# A nanobody against YhjD, step by step

The target was YhjD from Bacillales.

Target sequence: MTRIPEHDRNMIEKAIYLPMVITIFNLDLAVIEKSSFKLKKPYQELVEEALRIVQQELTVVRSFLRKENIKVSEMKRDKDFTMYSFIYKGFEEHHNYFNPRLRNKTEELLAYYLVKRLYEQ

Starting nanobody, numbered sequentially along the chain: QLQLQESGPGLVKPSETLSLTCTVSGGSINNNLNIWGWIRQPPGKGLEWIGHIWYTGITDYEPSLENRVTISVDTSKNQFSLKLSSVTAADTAVYYCAREDLLDTYDHRGQGTLVTVSS

Predicted structure:
């Protein structure tokens, strides 16, 4: 059972997911750079803009966690699960995440940062 | 291999600006996966985080230092820098530059440079 408020849990989960999103976008930039696209620049700029926004959001998330004395660490991983430690106001909780769910959420966020965020304005 | 080296004056007068540069070699500061940071260790005390910067210019600073600190990057020289204004004796410390990973850990750190604030 968790005692972490919903807003704080959301920020903790961003600290898990946003690094995954950044890593994938960075790999994709390398793929685009070495690709056979005739005109690479528009695709590079799309991914670079999304990447910059995710980096800005991760900075905000980390600043919030530092201010609130919240720490998130990966403890262990196997083929099915990844366990994280959340230290929240002096209490430690362990949370085990199902790896396919982590992947599916990460893919959802990739789509959001590439395109869907623009429709929310 | 990746190395970080601090440089700058070892002695700074009170009320003046402390200025340090970190030169990165064996790797590029233009890196989407890492953040470039400054930490310090005052005599007899633990490590204190000062702030960090992405190569694109996005910064975050320790709140108690925020109004006195500027971190900047020069990608053409593969360097990043620290300016800490209005120094006092409390700013005497060994200053380190460091590379942070996305999981908020330092994977590389310079050997440190002592900066003394004294008349």

Nothing was measured in the laboratory; every structure and outcome was a computed prediction.

## Step 1. Binder position 32

Serine in place of Asn32 greatly weakened predicted affinity. The asparagine, in CDR1, had hydrogen-bonded to the target's Asn26, packed against its Leu51 and made a backbone hydrogen bond with its Gln55. The variant had no reliable pose, perhaps because serine could not reproduce that fit.

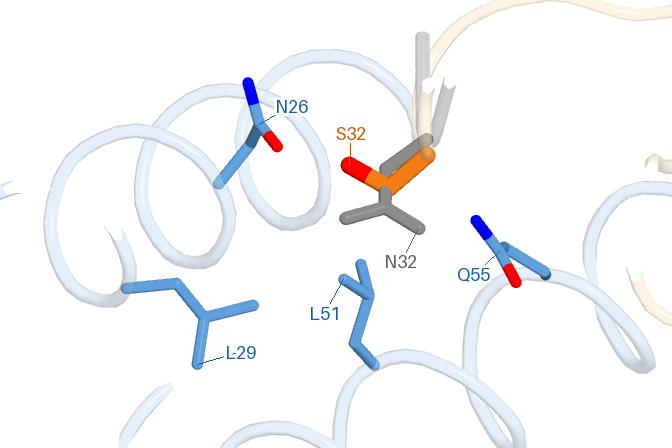
Serine (orange) in place of Asn32 (gray), overlaid on the earlier pose, with target Asn26, Leu51 and Gln55 (blue). Here and below, any dashes link polar atoms that lie close in one sampled model; only those that persist from model to model count as bonds in the text.

## Step 2. Binder position 32

Relative to the incumbent, the best design so far, tyrosine in place of Asn32 sharply reduced predicted binding. This variant also could not be placed with confidence, suggesting that a large ring was no substitute for the compact amide.

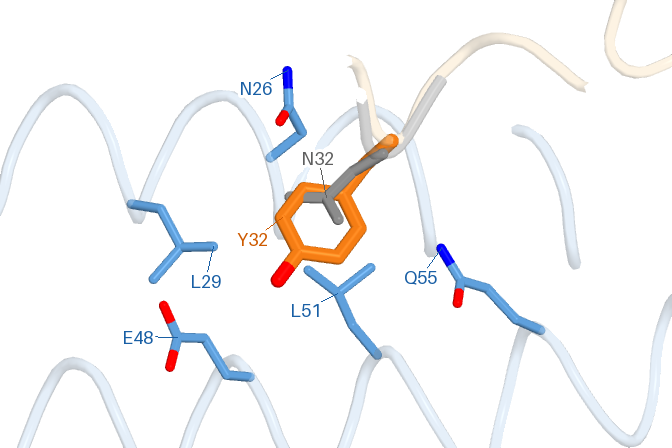
Tyrosine in place of Asn32, with target Asn26, Leu51 and Gln55.

## Step 3. Binder position 59

Phenylalanine in place of the binder's Thr59 was evaluated, and the prediction was favorable. Both side chains at this CDR2 position only grazed the target's own Thr59, so the contacts did not explain the gain. The variant became the incumbent.

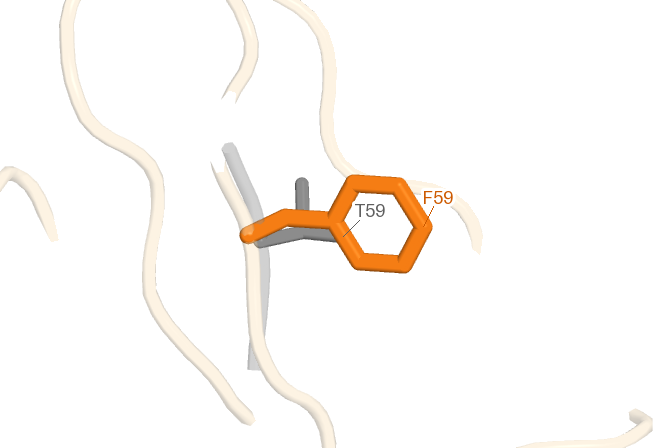
Phenylalanine in place of binder Thr59, with no target residue near enough to draw.

## Step 4. Binder positions 32 and 56

Valine in place of Asn32, with arginine in place of Thr56, ranked far below the incumbent in predicted binding. In the incumbent, Asn32 also hydrogen-bonded to target Arg52, against which Thr56 packed. No dependable pose emerged. Losing the amide or bringing two positive charges together could have been responsible.

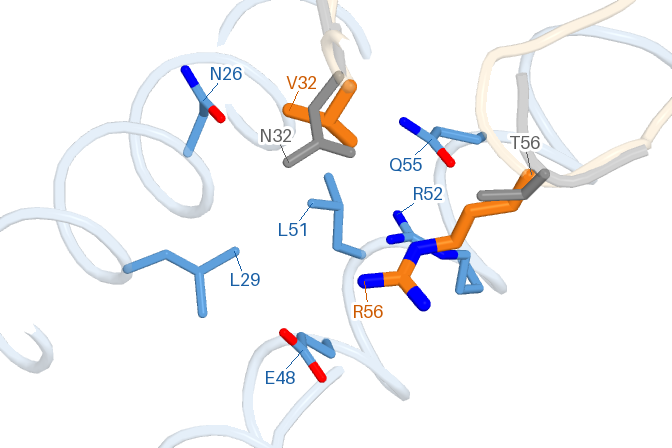
Valine in place of Asn32 and arginine in place of Thr56, overlaid on the earlier pose, with target Asn26 and Arg52.

## Step 5. Binder position 104

Tyrosine in place of Asp104 seemed to do little to predicted binding. The CDR3 aspartate had only brushed target Arg62, whereas the ring packed against target Leu58 and Arg62. The added contact brought no evident benefit, and the incumbent stayed.

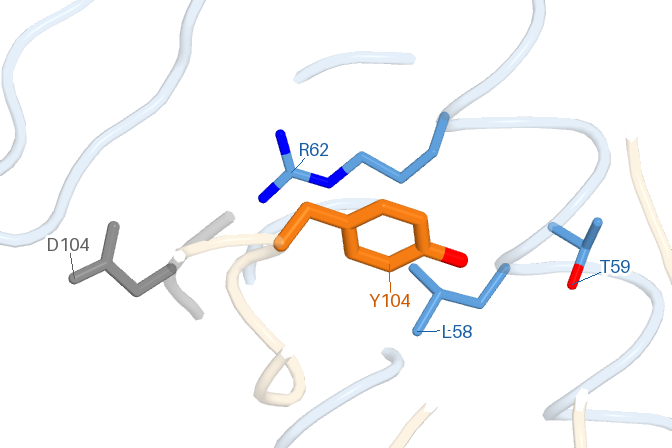
Tyrosine in place of Asp104, with target Leu58, Thr59 and Arg62.

## Step 6. Binder positions 54 and 100

With asparagine in place of Trp54 and tyrosine in place of Glu100, the modelled variant looked like a far worse binder. Trp54 had packed against target Gln55 and hydrogen-bonded to target Thr59, while Glu100 scarcely reached target Arg62. Losing the indole was a plausible cause, but the new pose was uncertain and the mutations were not separated.

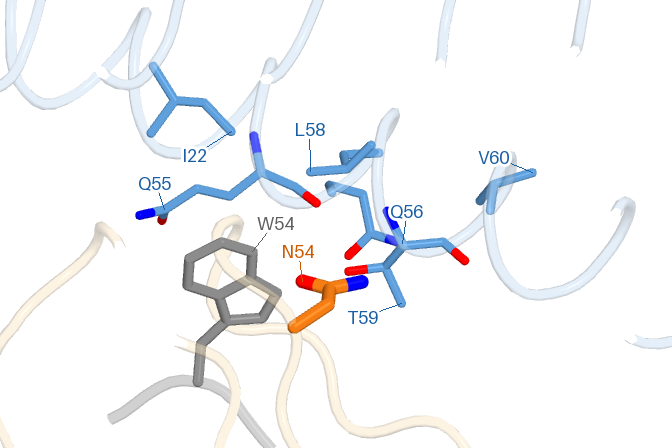
Asparagine in place of Trp54, overlaid on the earlier pose, with target Gln55, Leu58 and Thr59.

## Step 7. Binder position 33

Asparagine in place of Leu33 weakened predicted affinity. The CDR1 leucine had rested against target Ile22 and Asn26, and asparagine kept only the latter contact. Although binder Asn32 and Trp54 gained contacts, a polar amide probably made a poor partner for the hydrophobic isoleucine.

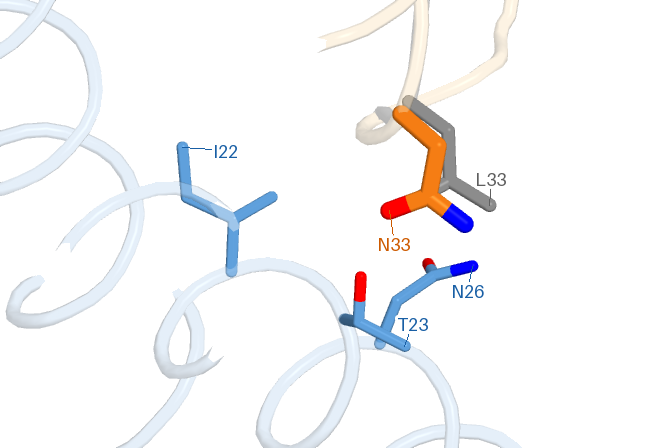
Asparagine in place of Leu33, with target Ile22, Thr23 and Asn26.

## Step 8. Binder position 104

The effect of glycine in place of Asp104 was to improve predicted binding. Neither residue made much contact with target Arg62, but the binder's neighboring Leu103 gained a backbone hydrogen bond to it. Glycine's flexibility may have let the loop settle into that arrangement. The mutation was carried forward.

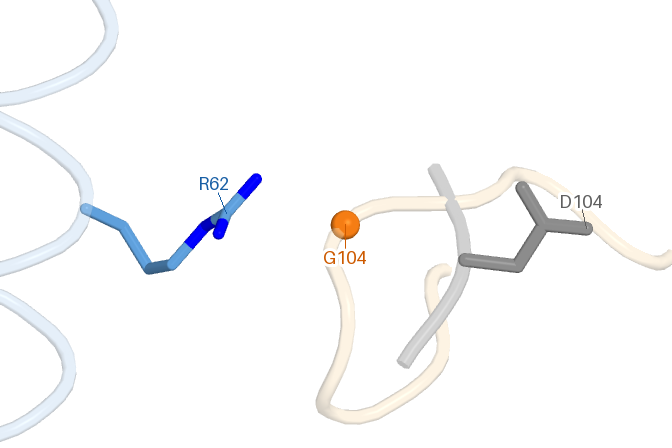
Glycine in place of Asp104, with target Arg62.

## Step 9. Binder position 32

Proline in place of Asn32 was assessed, and the prediction was strongly unfavorable. Proline kept the packing against target Asn26 and the backbone bond to target Gln55. Lacking the side-chain amide, it lost the hydrogen bonds to target Asn26 and Arg52, along with packing against target Leu51. Binder Tyr55 and Thr56 also lost hold of that arginine.

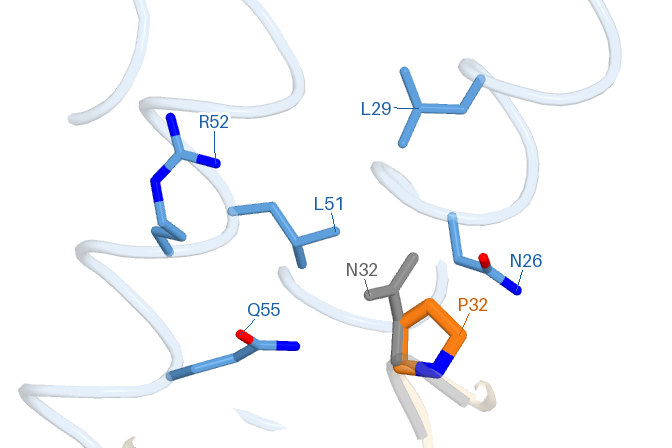
Proline in place of Asn32, with target Asn26, Leu51, Arg52 and Gln55.

## Step 10. Binder position 103

Prediction put isoleucine in place of Leu103 about level with the incumbent, which was retained. Packing against target Pro19 and the backbone bond to target Arg62 disappeared, while binder Trp54 gained contact with target Leu58. The bond acquired in step 8 therefore appeared dispensable.

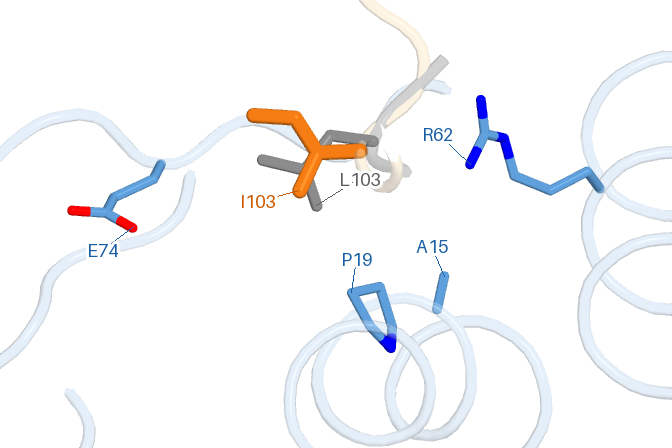
Isoleucine in place of Leu103, with target Pro19 and Arg62.

## Step 11. Binder position 54

Methionine in place of Trp54 seemed to hurt predicted binding badly. It still lay against target Gln55 but lost the hydrogen bond to target Thr59, and binder Asn32, Tyr55 and Thr56 lost their contacts with target Arg52. New contacts from binder Ile58 and Glu100 did not compensate. The rigid indole probably supplied both shape and a hydrogen-bond donor.

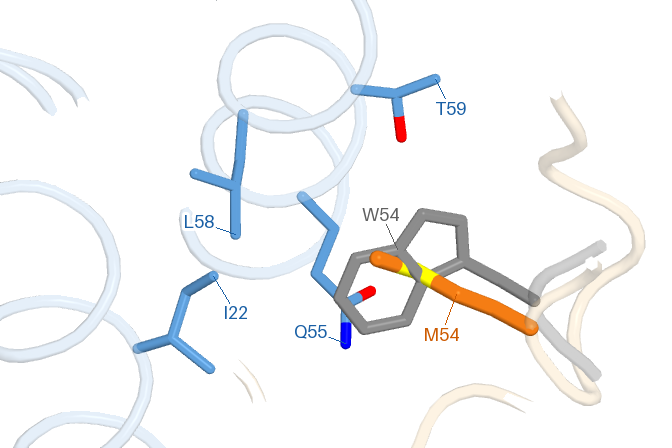
Methionine in place of Trp54, with target Gln55, Leu58 and Thr59.

## Step 12. Binder positions 32 and 102

With glutamine in place of Asn32 and asparagine in place of Leu102, the variant looked like a much poorer binder in the prediction. The longer amide at 32 made only glancing contacts. Asn102 kept target Pro19 and gained a backbone bond to target Arg62, but lost the leucine's packing against target Ile22. Either mutation could have accounted for the decline.

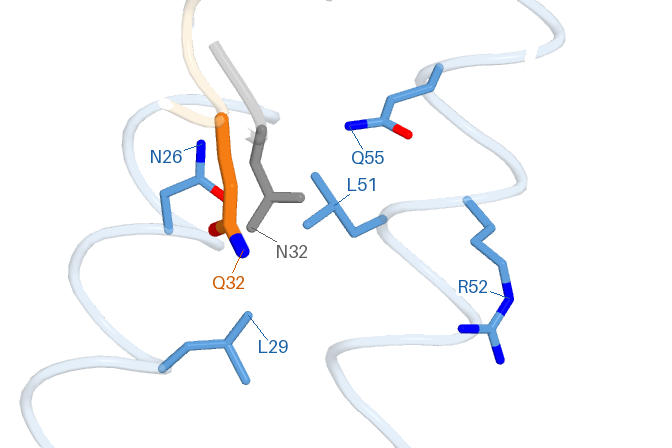
Glutamine in place of Asn32, with target Asn26, Leu51, Arg52 and Gln55.

## Step 13. Binder positions 58 and 103

Threonine in place of Ile58, with tyrosine in place of Leu103, left predicted affinity about as it was. Threonine, β-branched like isoleucine, preserved the packing against target Gln56 and Thr59. Tyrosine still met target Pro19, although the backbone bond to target Arg62 was lost, as were hydrogen bonds elsewhere to target Arg52. Neither mutation was kept.

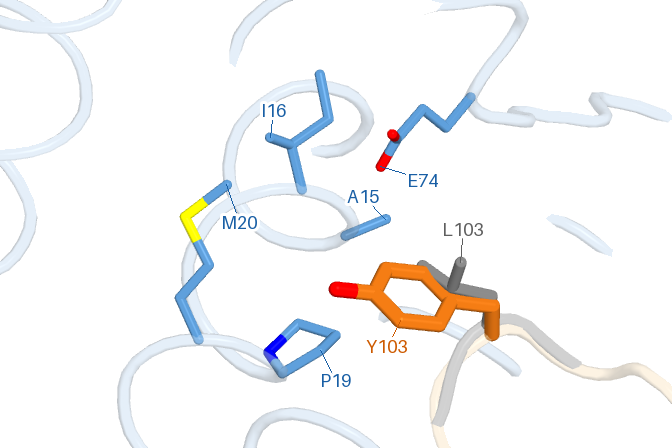
Tyrosine in place of Leu103, with target Ala15, Pro19 and Met20.

## Step 14. Binder position 58

Compared with the incumbent, aspartate in place of Ile58 greatly reduced predicted binding, and no trustworthy pose remained. Since threonine had been tolerated, the likely difficulty was the cost of burying a charge against target Gln56 and Thr59.

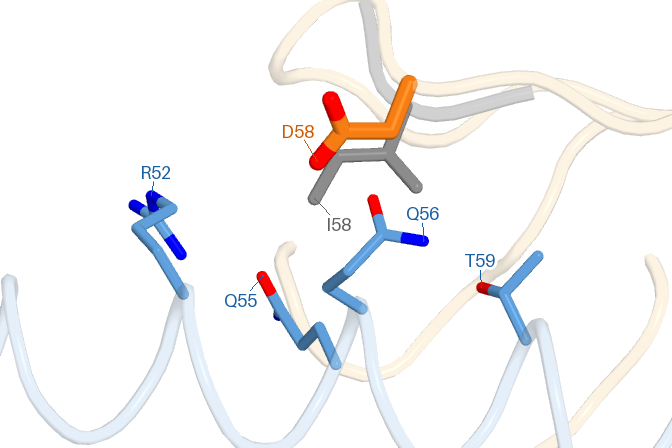
Aspartate in place of Ile58, overlaid on the earlier pose, with target Gln56 and Thr59.

## Step 15. Binder positions 34 and 105

Tyrosine in place of Asn34 and aspartate in place of Thr105 were evaluated together, and the prediction was favorable. Neither original residue had held a steady target contact, nor did Tyr34, but Asp105 formed a salt bridge with target Lys71. Binder Trp54 also gained target Leu58, while binder Leu103 left target Pro19. The charge pair offered a plausible explanation, though neither mutation was tested alone. Both entered the incumbent.

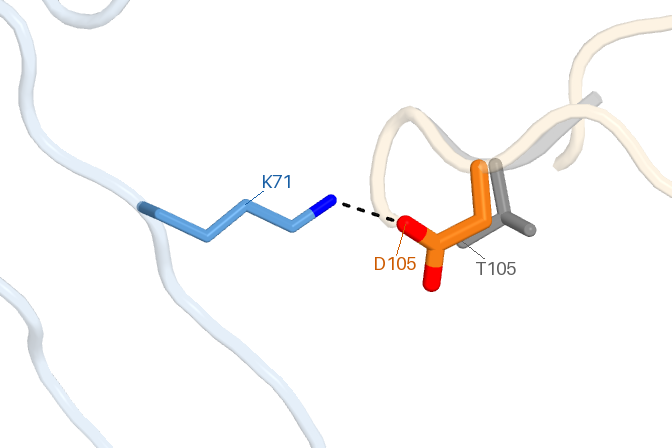
Aspartate in place of Thr105, with target Lys71.

## Step 16. Binder positions 60 and 104

Serine in place of Asp60, with lysine in place of Gly104, appeared to damage predicted binding severely. The CDR2 aspartate had made a salt bridge with target Arg66 and a hydrogen bond with target Ser63, and serine kept neither. Lysine merely skimmed target Arg62, but its like charge may have added to the penalty.

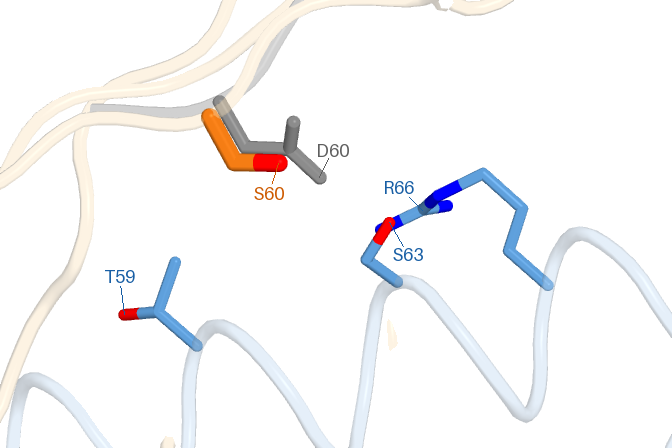
Serine in place of Asp60, with target Thr59, Ser63 and Arg66.

## Step 17. Binder positions 60 and 105

With leucine in place of Asp60 and threonine in place of Asp105, the modelled variant looked like a far weaker binder. Leucine packed against target Thr59 and Ser63, and threonine made no lasting contact. The salt bridges to target Arg66 and Lys71 vanished together, so their separate contributions remained unknown.

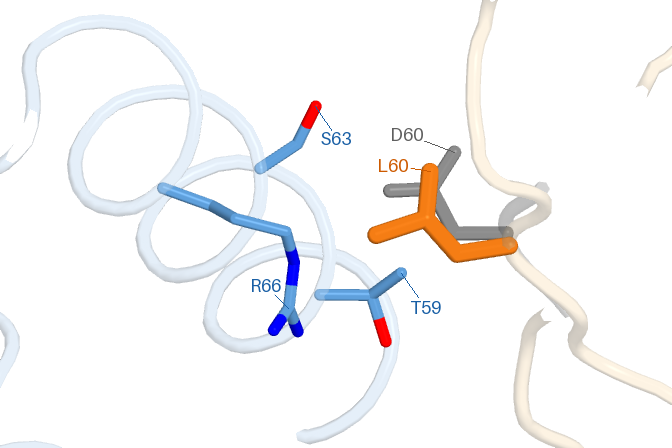
Leucine in place of Asp60, with target Thr59, Ser63 and Arg66.

## Step 18. Binder positions 54 and 104

Phenylalanine in place of Trp54, with aspartate in place of Gly104, greatly weakened predicted affinity. Phenylalanine packed against target Gln55 and Thr59, but lost the indole's hydrogen bond and its contact with target Leu58. Aspartate formed a salt bridge with target Arg62, yet reversed the favorable mutation of step 8. Both mutations may have contributed.

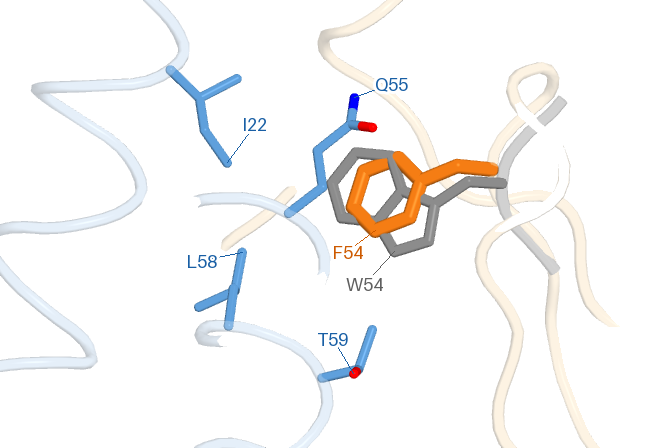
Phenylalanine in place of Trp54, with target Gln55, Leu58 and Thr59.

## The final design and what YhjD favored

The best design, from step 15, carried Tyr34, Phe59, Gly104 and Asp105. It ranked far above the start, with a confidently predicted interface.

Final sequence: QLQLQESGPGLVKPSETLSLTCTVSGGSINNNLYIWGWIRQPPGKGLEWIGHIWYTGIFDYEPSLENRVTISVDTSKNQFSLKLSSVTAADTAVYYCAREDLLGDYDHRGQGTLVTVSS

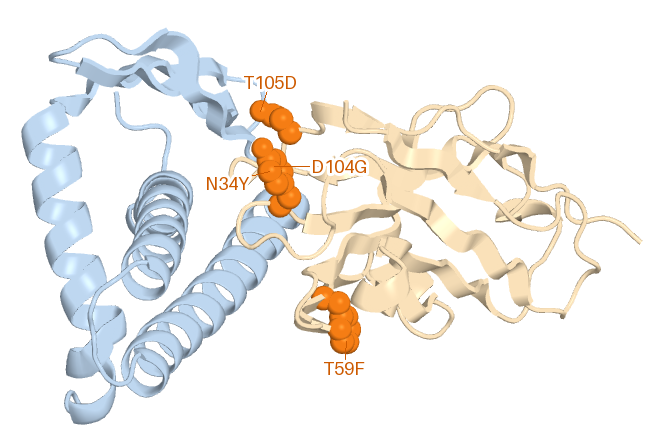
The final complex, with the target pale blue, the binder pale orange and side chains that differ from the start as orange spheres.

The predictions favored asparagine at binder position 32, against target Asn26, Leu51 and Gln55, and tryptophan at 54, against target Gln55, Leu58 and Thr59. Every variant that replaced either fared far worse. They also favored a hydrophobic leucine at 33 beside target Ile22, an uncharged β-branched residue at 58, glycine at 104 and, for unclear reasons, phenylalanine at 59.

On the weaker evidence of paired mutations, they favored leucine at 102, against target Pro19, Ile22 and Leu58, and aspartates at 60 and 105, facing target Arg66 and Lys71. The binder's framework Trp49 also lay against that arginine but was never varied, while position 103 tolerated other bulky side chains. The predictions argued against putting a negative charge at 58, making the leucines beside target Ile22 polar, or removing the acidic partners of target Arg66 and Lys71.